The target is SarZ, an HTH-type transcriptional regulator from Absicoccus, possibly shown here as a single domain; the binder is a 71-residue minibinder.

Target sequence: MSHQEAIEAINDFFEWQIDALAVKKTSYKMKDIQIISFIYCAKNHWVTISNLAKHFHISTAAASQFMNEYEEKGWINRIRFEKDHRIVYVQLTDKVLNQIDEWKKQFQTEIEDVFDSFNDDEISAFLRILHSLNVQIESNFNH
Starting design: SSSSSLKAIILFLSIVTEYRTQRVKQRLEFLKSQSDDDDDDDDEKIKKLEEKLERLQYQQVQLIMFYANLQ

The two are predicted to dock like this:
């Protein structure tokens, strides 16, 4: 892949993110991916609505409106803390957790299939490229 | 097609992200095994690496979701 092809593909990736917010009618839009992945990466796959609002720099009212939409779609469950009903947690449903886990499995299989198509010399060259990129990235951002 | 090229780049970015994640985990393990000395610099390094690990894990889930939903 030429340097120009790689640059174009990176630009297409950023344009895809913009288009996903603006034009797609899929089950998941860009903002949905960001919010769901935030909850997924939190401990036990839940967050408070207050923490979600702080992370995304939106009001708690706006965060609650997103969670109303997600609850209606079956993506999250609301959990009120028994000792203080003002504390509301949101947790990904099993439907979403299972979908992400399935995507992770399929993704891993695709990576393994790609690596199986290369010999040891090609994999070694790729790892040297990864190492060089990581060193250069760390050098550029540590200044 | 351009969709196929974009999927290949997302796979590459995910592989890079996983490589960096493993390097951060290895460094965290080393620094935590040495945490009994008097060097407060190790505590600050551990905190920065833990924050970087969280960012990398978040990026990886996003890349997987983008890949699965790319047409």
């Amino acid at each position: 892949m030429s340097h120009q092809e790689a640059i174009e593909a990176i630009n297409d990736f950023f344009e895809w993110q913009i288009d996903a917010l603006a034009v797609k009618k899929t089950s998941y839009k860009m903002k949905d991916i960001q919010i769901i992945s935030f909850i997924y990466c939190a401990k036990n796959h839940w967050v408070t609505i207050s923490n979600l609002a702080k992370h995304f720099h939106i009001s708690t009212a706006a965060a609650s409106q997103f969670m109303n939409e997600y609850e209606e779609k079956g993506w999250i469950n609301r959990i009120r803390f028994e000792k203080d009903h003002r504390i509301v947690y949101v947790q990904l449903t099993d439907k979403v957790l299972n979908q992400i886990d399935e995507w992770k499995k399929q993704f891993q299989t695709e990576i393994e299939d790609v690596f199986d198509s290369f010999n040891d010399d090609e994999i070694s060259a790729f790892l040297r490229i990864l190492h060089s990129l990581n060193v250069q990235i760390e050098s550029n951002f540590n200044h | 097609s351009s969709s196929s090229s974009l999927k290949a780049i997302i796979l590459f970015l995910s592989i890079v992200t996983e490589y960096r994640t493993q390097r951060v985990k290895q460094r965290l393990e080393f620094l935590k095994s040495q945490s009994d000395d008097d060097d407060d610099d190790d505590d600050e390094k551990i905190k920065k690496l833990e924050e970087k690990l969280e960012r990398l894990q978040y990026q990886q889930v996003q890349l997987i979701m983008f890949y699965a939903n790319l047409q």

Where does the binder sit? Two of its helices lie against a largely greasy surface of the target. In the starting model, helix 1 runs past the target's F13, F107, I111, F115, F126 and L130, with L11, F12, I15 and Y19 facing them. Helix 2 covers the target's I33, S37, C41 and W103, using Y58, V61, I64, M65 and F66. Polar contacts sit among these: the binder's K52 pairs with the target's E138, R20 with N134, and Y67 with E110.

Every structure and every binding effect discussed here is computed, not measured. The starting design is our first reference, and each trial is compared with the reference of its moment.

## Trial 1: M65A

What does M65A do to binding? M65, on helix 2, packs against the target's I33, I36 and W103.

Prediction: nothing notable; binding holds steady, and the reference keeps M65. A65 still meets W103 but loses both isoleucines. Perhaps neighboring side chains cover enough of this patch to make up for the smaller one.

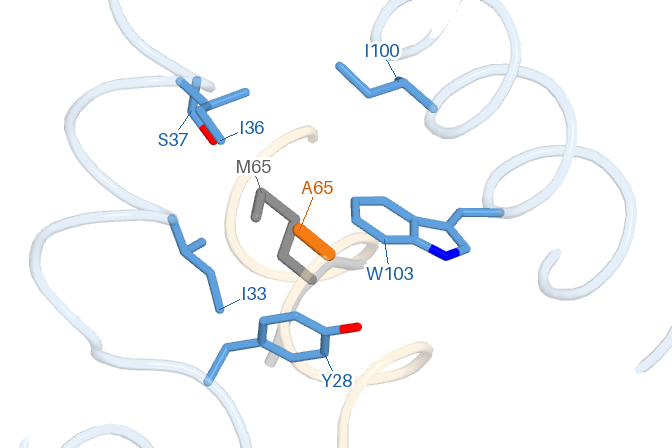
Close-up of M65A, with the old side chain in gray, the new one in orange and target residues including I33, I36 and W103 in blue. Dashes in these pictures mark polar contacts in a single prediction; the discussion ignores those that don't recur across predictions.

## Trial 2: Y58I

Is Y58I a neutral change as far as binding goes? On helix 2, Y58 hydrogen-bonds to the backbone of the target's Q34 and packs on S37 and F38.

Prediction: no, it's beneficial, and I58 enters the reference. I58 gives up that hydrogen bond and rests on the target's S37 and C41, while the binder's Q62 gains a hydrogen bond to S37. Likely a compact, greasy side chain suits this spot better than a large aromatic ring.

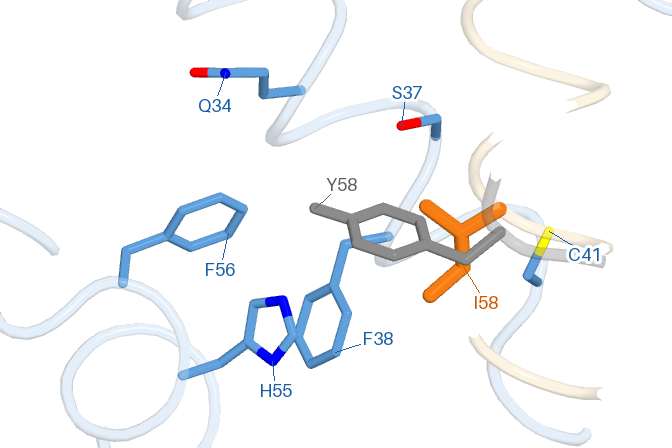
Close-up of Y58I beside the target's Q34, S37, F38 and C41.

## Trial 3: I9Q

How would I9Q change the interaction with the target? I9, on helix 1, has no lasting contact with the target in this reference.

Prediction: it likely wouldn't change it, so I9 stays. Q9 reaches the target's F13, and the binder's R27 forms a salt bridge with E138, but V16 loses L130 and M65 loses I100. With little resting on I9 here, a polar replacement probably costs little.

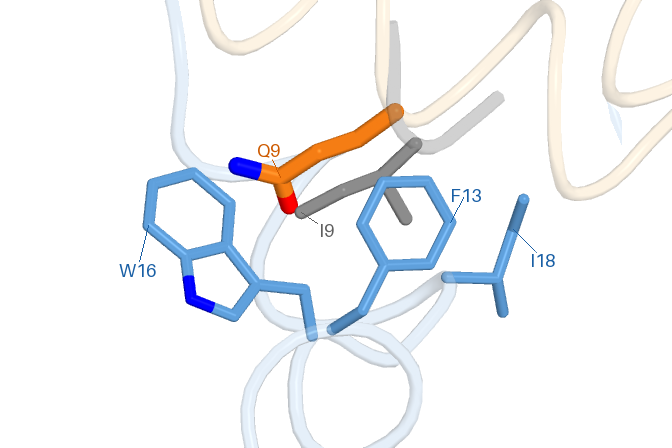
Close-up of I9Q near the target's F13, W16 and I18.

## Trial 4: S5K

How does S5K look for binding? S5 sits near the start of helix 1 and touches nothing on the target consistently.

Prediction: unremarkable, with binding unchanged; S5 stays. K5 finds no steady partner either. Elsewhere R27 gains a salt bridge to the target's E138 while V16 loses L130. The likely reason is distance: a charge this far from the target has little to act on.

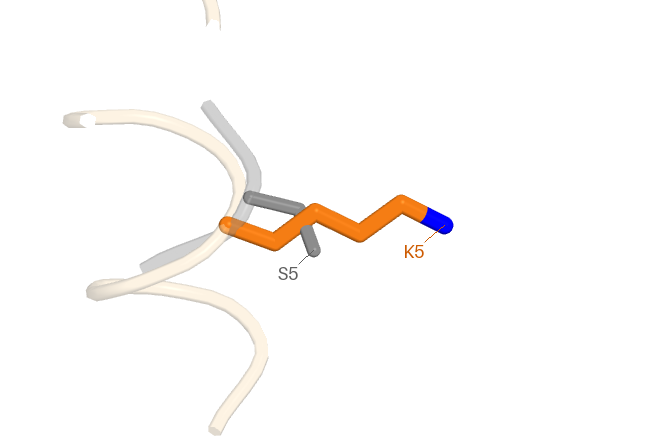
Close-up of S5K, where no target residue is close enough to be drawn.

## Trial 5: I58F

What happens to binding if we go with I58F? The reference's I58 packs on the target's S37 and C41.

Prediction: binding gets weaker, and I58 stays. F58 touches S37 and F38 instead, and Q62 loses its hydrogen bond to S37, although I15 regains I111. F58 has the ring of the original tyrosine without its hydroxyl, so the ring's bulk is again the likely problem.

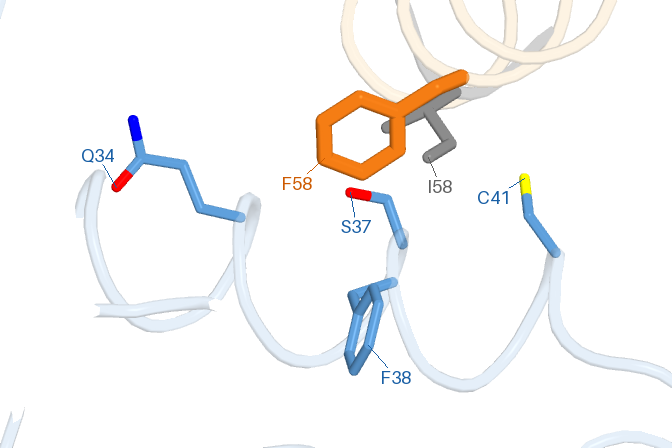
Close-up of I58F beside the target's Q34, S37, F38 and C41.

## Trial 6: I10T/V61A

What does I10T/V61A do to binding? On helix 1, I10 only grazes the target's F13. On helix 2, V61 packs on S37, Y40 and C41.

Prediction: it weakens binding, so neither swap is kept. T10 makes a glancing contact with W16, A61 keeps only S37, and I58 loses its hold on S37. The lost greasy bulk at 61 is a plausible cause, but the swaps come together and their effects can't be separated.

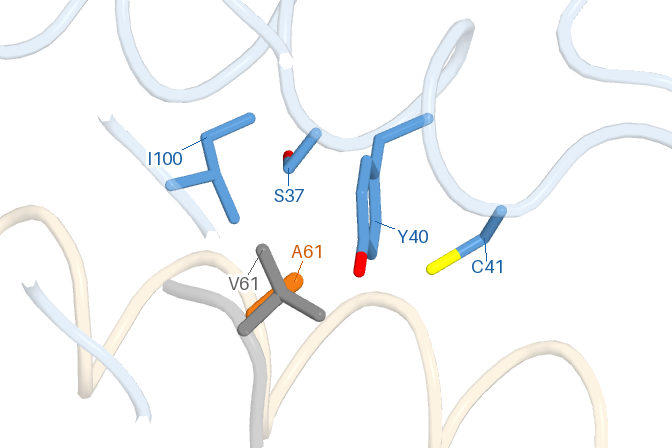
Close-up of V61A beside the target's S37, Y40, C41 and I100.

## Trial 7: L13F/L63E

Is L13F/L63E a neutral change as far as binding goes? Neither L13, on helix 1, nor L63, on helix 2, holds a steady contact with the target.

Prediction: yes, neutral; both leucines stay. The binder's new F13 packs on the target's F14, while E63 touches nothing. One added aromatic contact apparently isn't enough to shift the balance, though the pairing could hide small opposing effects.

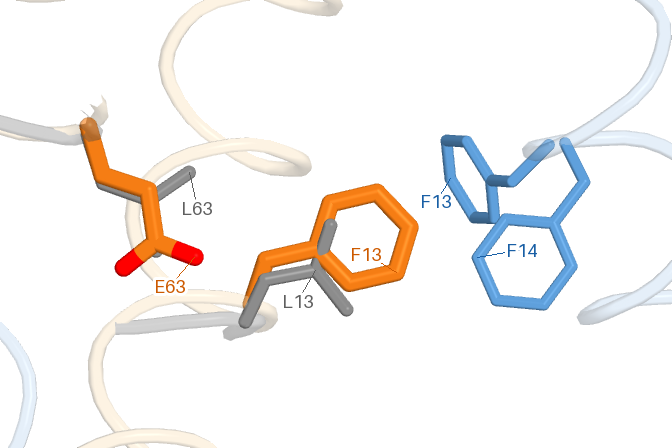
Close-up of L13F/L63E near the target's F13 and F14.

## Trial 8: F66M

How would F66M change the interaction with the target? F66, on helix 2, packs on the target's M30 and I33.

Prediction: it would strengthen it, and M66 joins I58 in the reference. M66 packs on L21 and M30. Nearby, M65 trades I100 for Y28, and N69 gains a hydrogen bond to the backbone of Y28. Methionine is greasy but more flexible than phenylalanine, which may help it fit among these side chains.

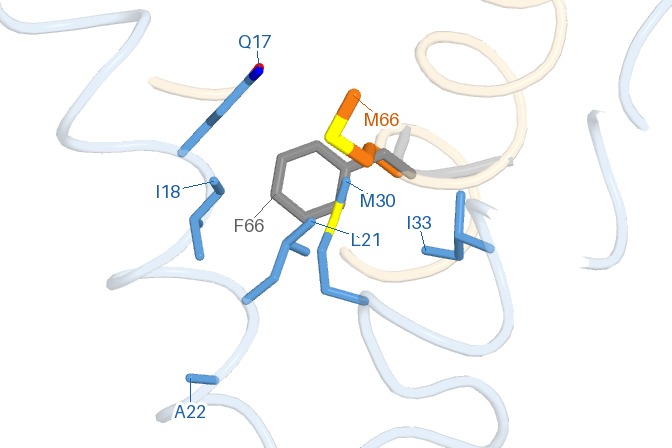
Close-up of F66M among the target's Q17, I18, L21, M30 and I33.

## Trial 9: S14G

How does S14G look for binding? S14, on helix 1, packs on the target's F107.

Prediction: promising: binding improves, and G14 enters the reference. The contact with F107 becomes marginal, while the binder's L11 picks up E110. Glycine usually loosens a helix, so the gain is not an obvious one; perhaps removing a small polar side chain beside F107 relieves some crowding, but the contacts don't settle it.

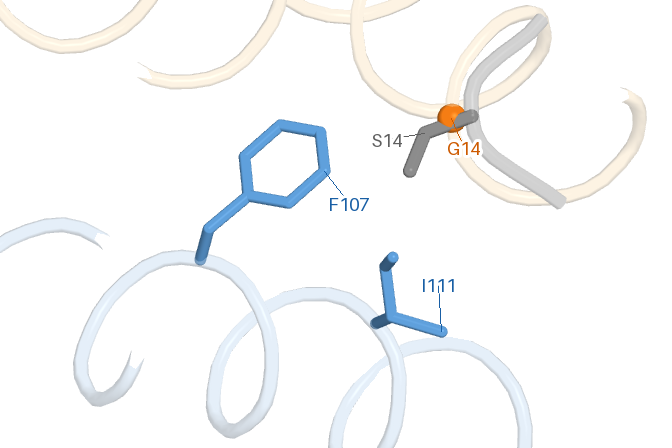
Close-up of S14G beside the target's F107 and I111.

## Trial 10: Q62E/N69Q

What happens to binding if we go with Q62E/N69Q? Both positions are on helix 2. Q62 packs on the target's I33 and hydrogen-bonds to S37; N69 packs on T26 and hydrogen-bonds to T26 and to the backbone of Y28.

Prediction: it improves, and both swaps enter the reference. E62 packs on I33 and Q34, its backbone now hydrogen-bonding to S37. Q69 packs on T26 and Y28 without N69's hydrogen bonds, and M65 regains I100. Q69's longer side chain may help it cover Y28, but credit can't be divided between the two.

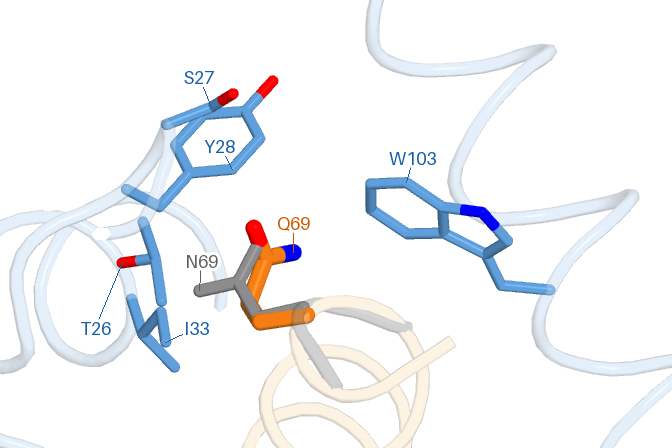
Close-up of N69Q near the target's T26, S27, Y28, I33 and W103.

## Trial 11: I15V/V61I

What does I15V/V61I do to binding? On helix 1, I15 packs on the target's I111, F115 and F126; on helix 2, V61 packs on S37, Y40 and C41.

Prediction: nothing notable; binding holds steady, and the reference is unchanged. V15 keeps all three contacts, and I61 keeps its own and adds K104. Each swap exchanges one branched, greasy side chain for another, which probably explains the small effect.

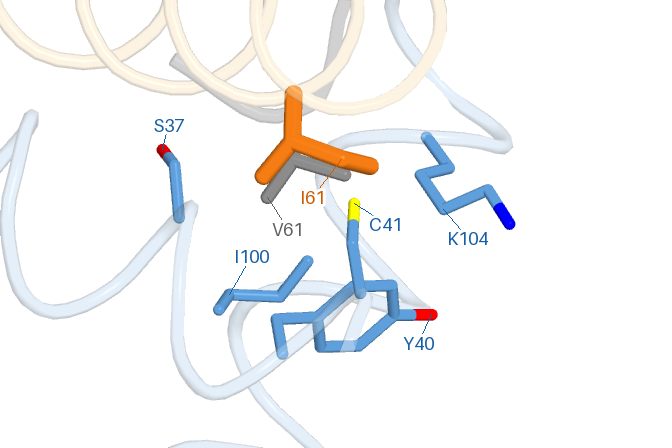
Close-up of V61I beside the target's S37, Y40, C41, I100 and K104.

## Trial 12: I9Q

Is I9Q a neutral change as far as binding goes, now that the reference has moved on? Here I9 does have partners: the target's F13, F14 and Q17.

Prediction: yes, neutral; I9 stays. Q9 packs on W16 instead. Position 9 seems to tolerate both greasy and polar side chains, perhaps because it contributes little either way.

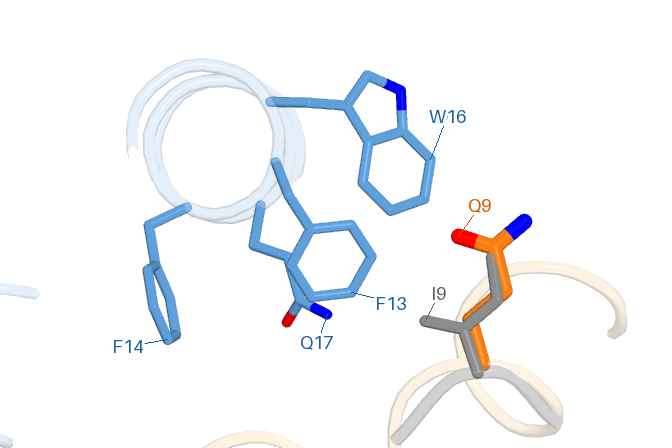
Close-up of I9Q near the target's F13, F14, W16 and Q17.

## Trial 13: L6M

How would L6M change the interaction with the target? L6, early in helix 1, packs on the target's Q17.

Prediction: it likely wouldn't change it, and L6 stays. M6 packs on L21 instead. The two side chains are similar in size and greasiness, so a similar result is reasonable.

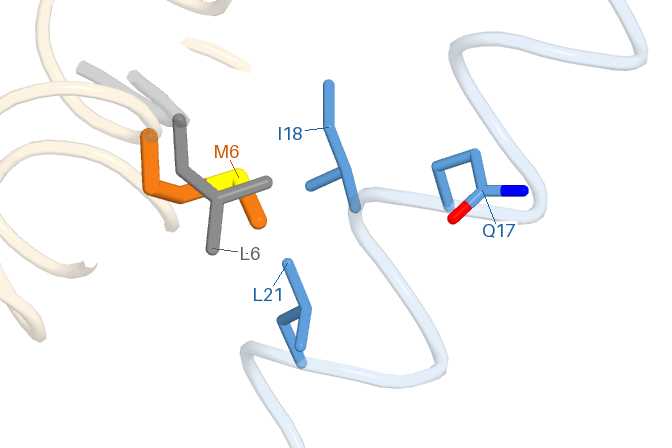
Close-up of L6M near the target's Q17, I18 and L21.

## Trial 14: I15V

How does I15V look for binding on its own? I15 packs on the target's I111, F115 and F126.

Prediction: unremarkable, with binding unchanged; I15 stays. V15 keeps all three partners. Valine is just slightly smaller, and this greasy pocket appears to accept either.

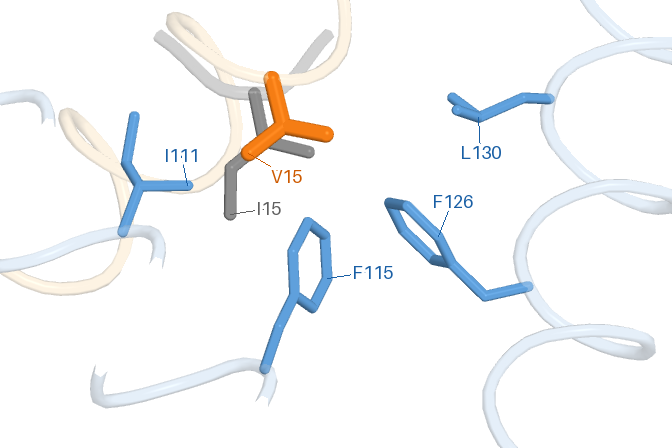
Close-up of I15V among the target's I111, F115, F126 and L130.

## Trial 15: S5K

What happens to binding if we go with S5K against this newer reference? S5 still has no steady contact with the target.

Prediction: nothing really; it's roughly unchanged, and S5 stays. K5 has no steady partner. Elsewhere Y19 gains a hydrogen bond to the backbone of the target's H131, and I9 loses F14. As before, the position probably lies too far out to matter much.

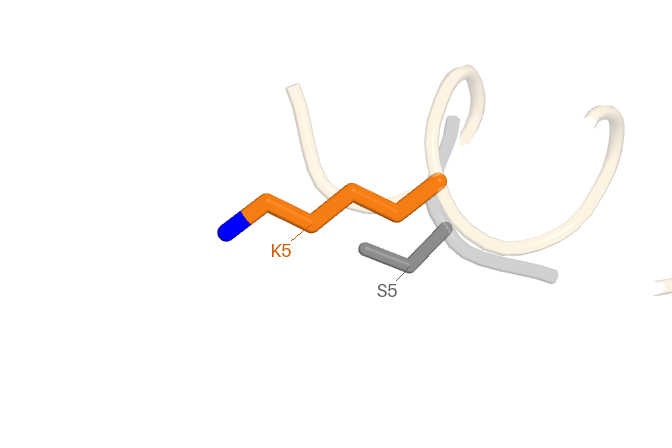
Close-up of S5K in the newer reference, again with no target residue close enough to be drawn.

## Trial 16: S5K/I15V

What does S5K/I15V do to binding when the two are joined? S5 touches nothing steadily, while I15 packs on the target's I111, F115 and F126.

Prediction: nothing notable; binding holds steady, and the reference keeps S5 and I15. K5 now packs on W16 and V15 keeps its three partners, but I9 loses F14, M65 loses I100 and M66 loses I18. The gain and losses may roughly cancel.

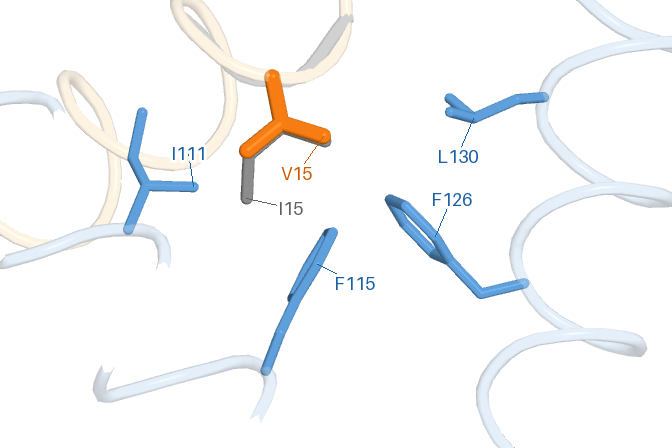
Close-up of I15V, made together with S5K, among the target's I111, F115, F126 and L130.

## What this target wants

The overall best is the reference set in trial 10, which carries Y58I, F66M, S14G, Q62E and N69Q. It is predicted to be far better than the starting design, with a confidently modelled interface, though whether it really binds is unknown.

Final design: SSSSSLKAIILFLGIVTEYRTQRVKQRLEFLKSQSDDDDDDDDEKIKKLEEKLERLQIQQVELIMMYAQLQ

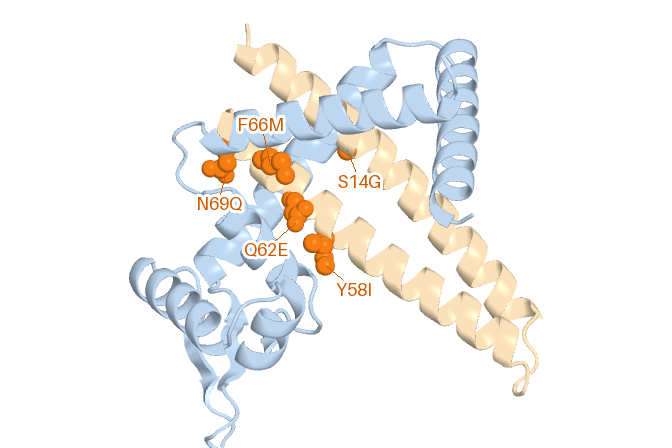
The whole final complex, with the target in pale blue, the binder in pale orange and the side chains that differ from the start as orange spheres.

So what do the predictions favor? On helix 1, a greasy residue at 15, where isoleucine and valine serve equally well against the target's I111, F115 and F126. Glycine is favored over serine at 14, for reasons that remain unclear.

On helix 2, they favor isoleucine at 58, beside S37 and C41, and disfavor the aromatic rings tried there. At 66, flexible methionine is preferred to phenylalanine. At 61, valine or isoleucine looks suitable; shrinking to alanine is best avoided, though that warning comes from a paired trial. Glutamate at 62 and glutamine at 69 are favored as a pair, with their separate shares unknown.

Positions 5, 6 and 9 tolerate the swaps tried, and so did 65 in the starting design, so they look like poor places to seek large gains. The final model also keeps K52 against E138, Y67 against E110, and R20 against N134. No trial changes these residues, but their charge and polarity match their partners, so keeping them is the cautious choice.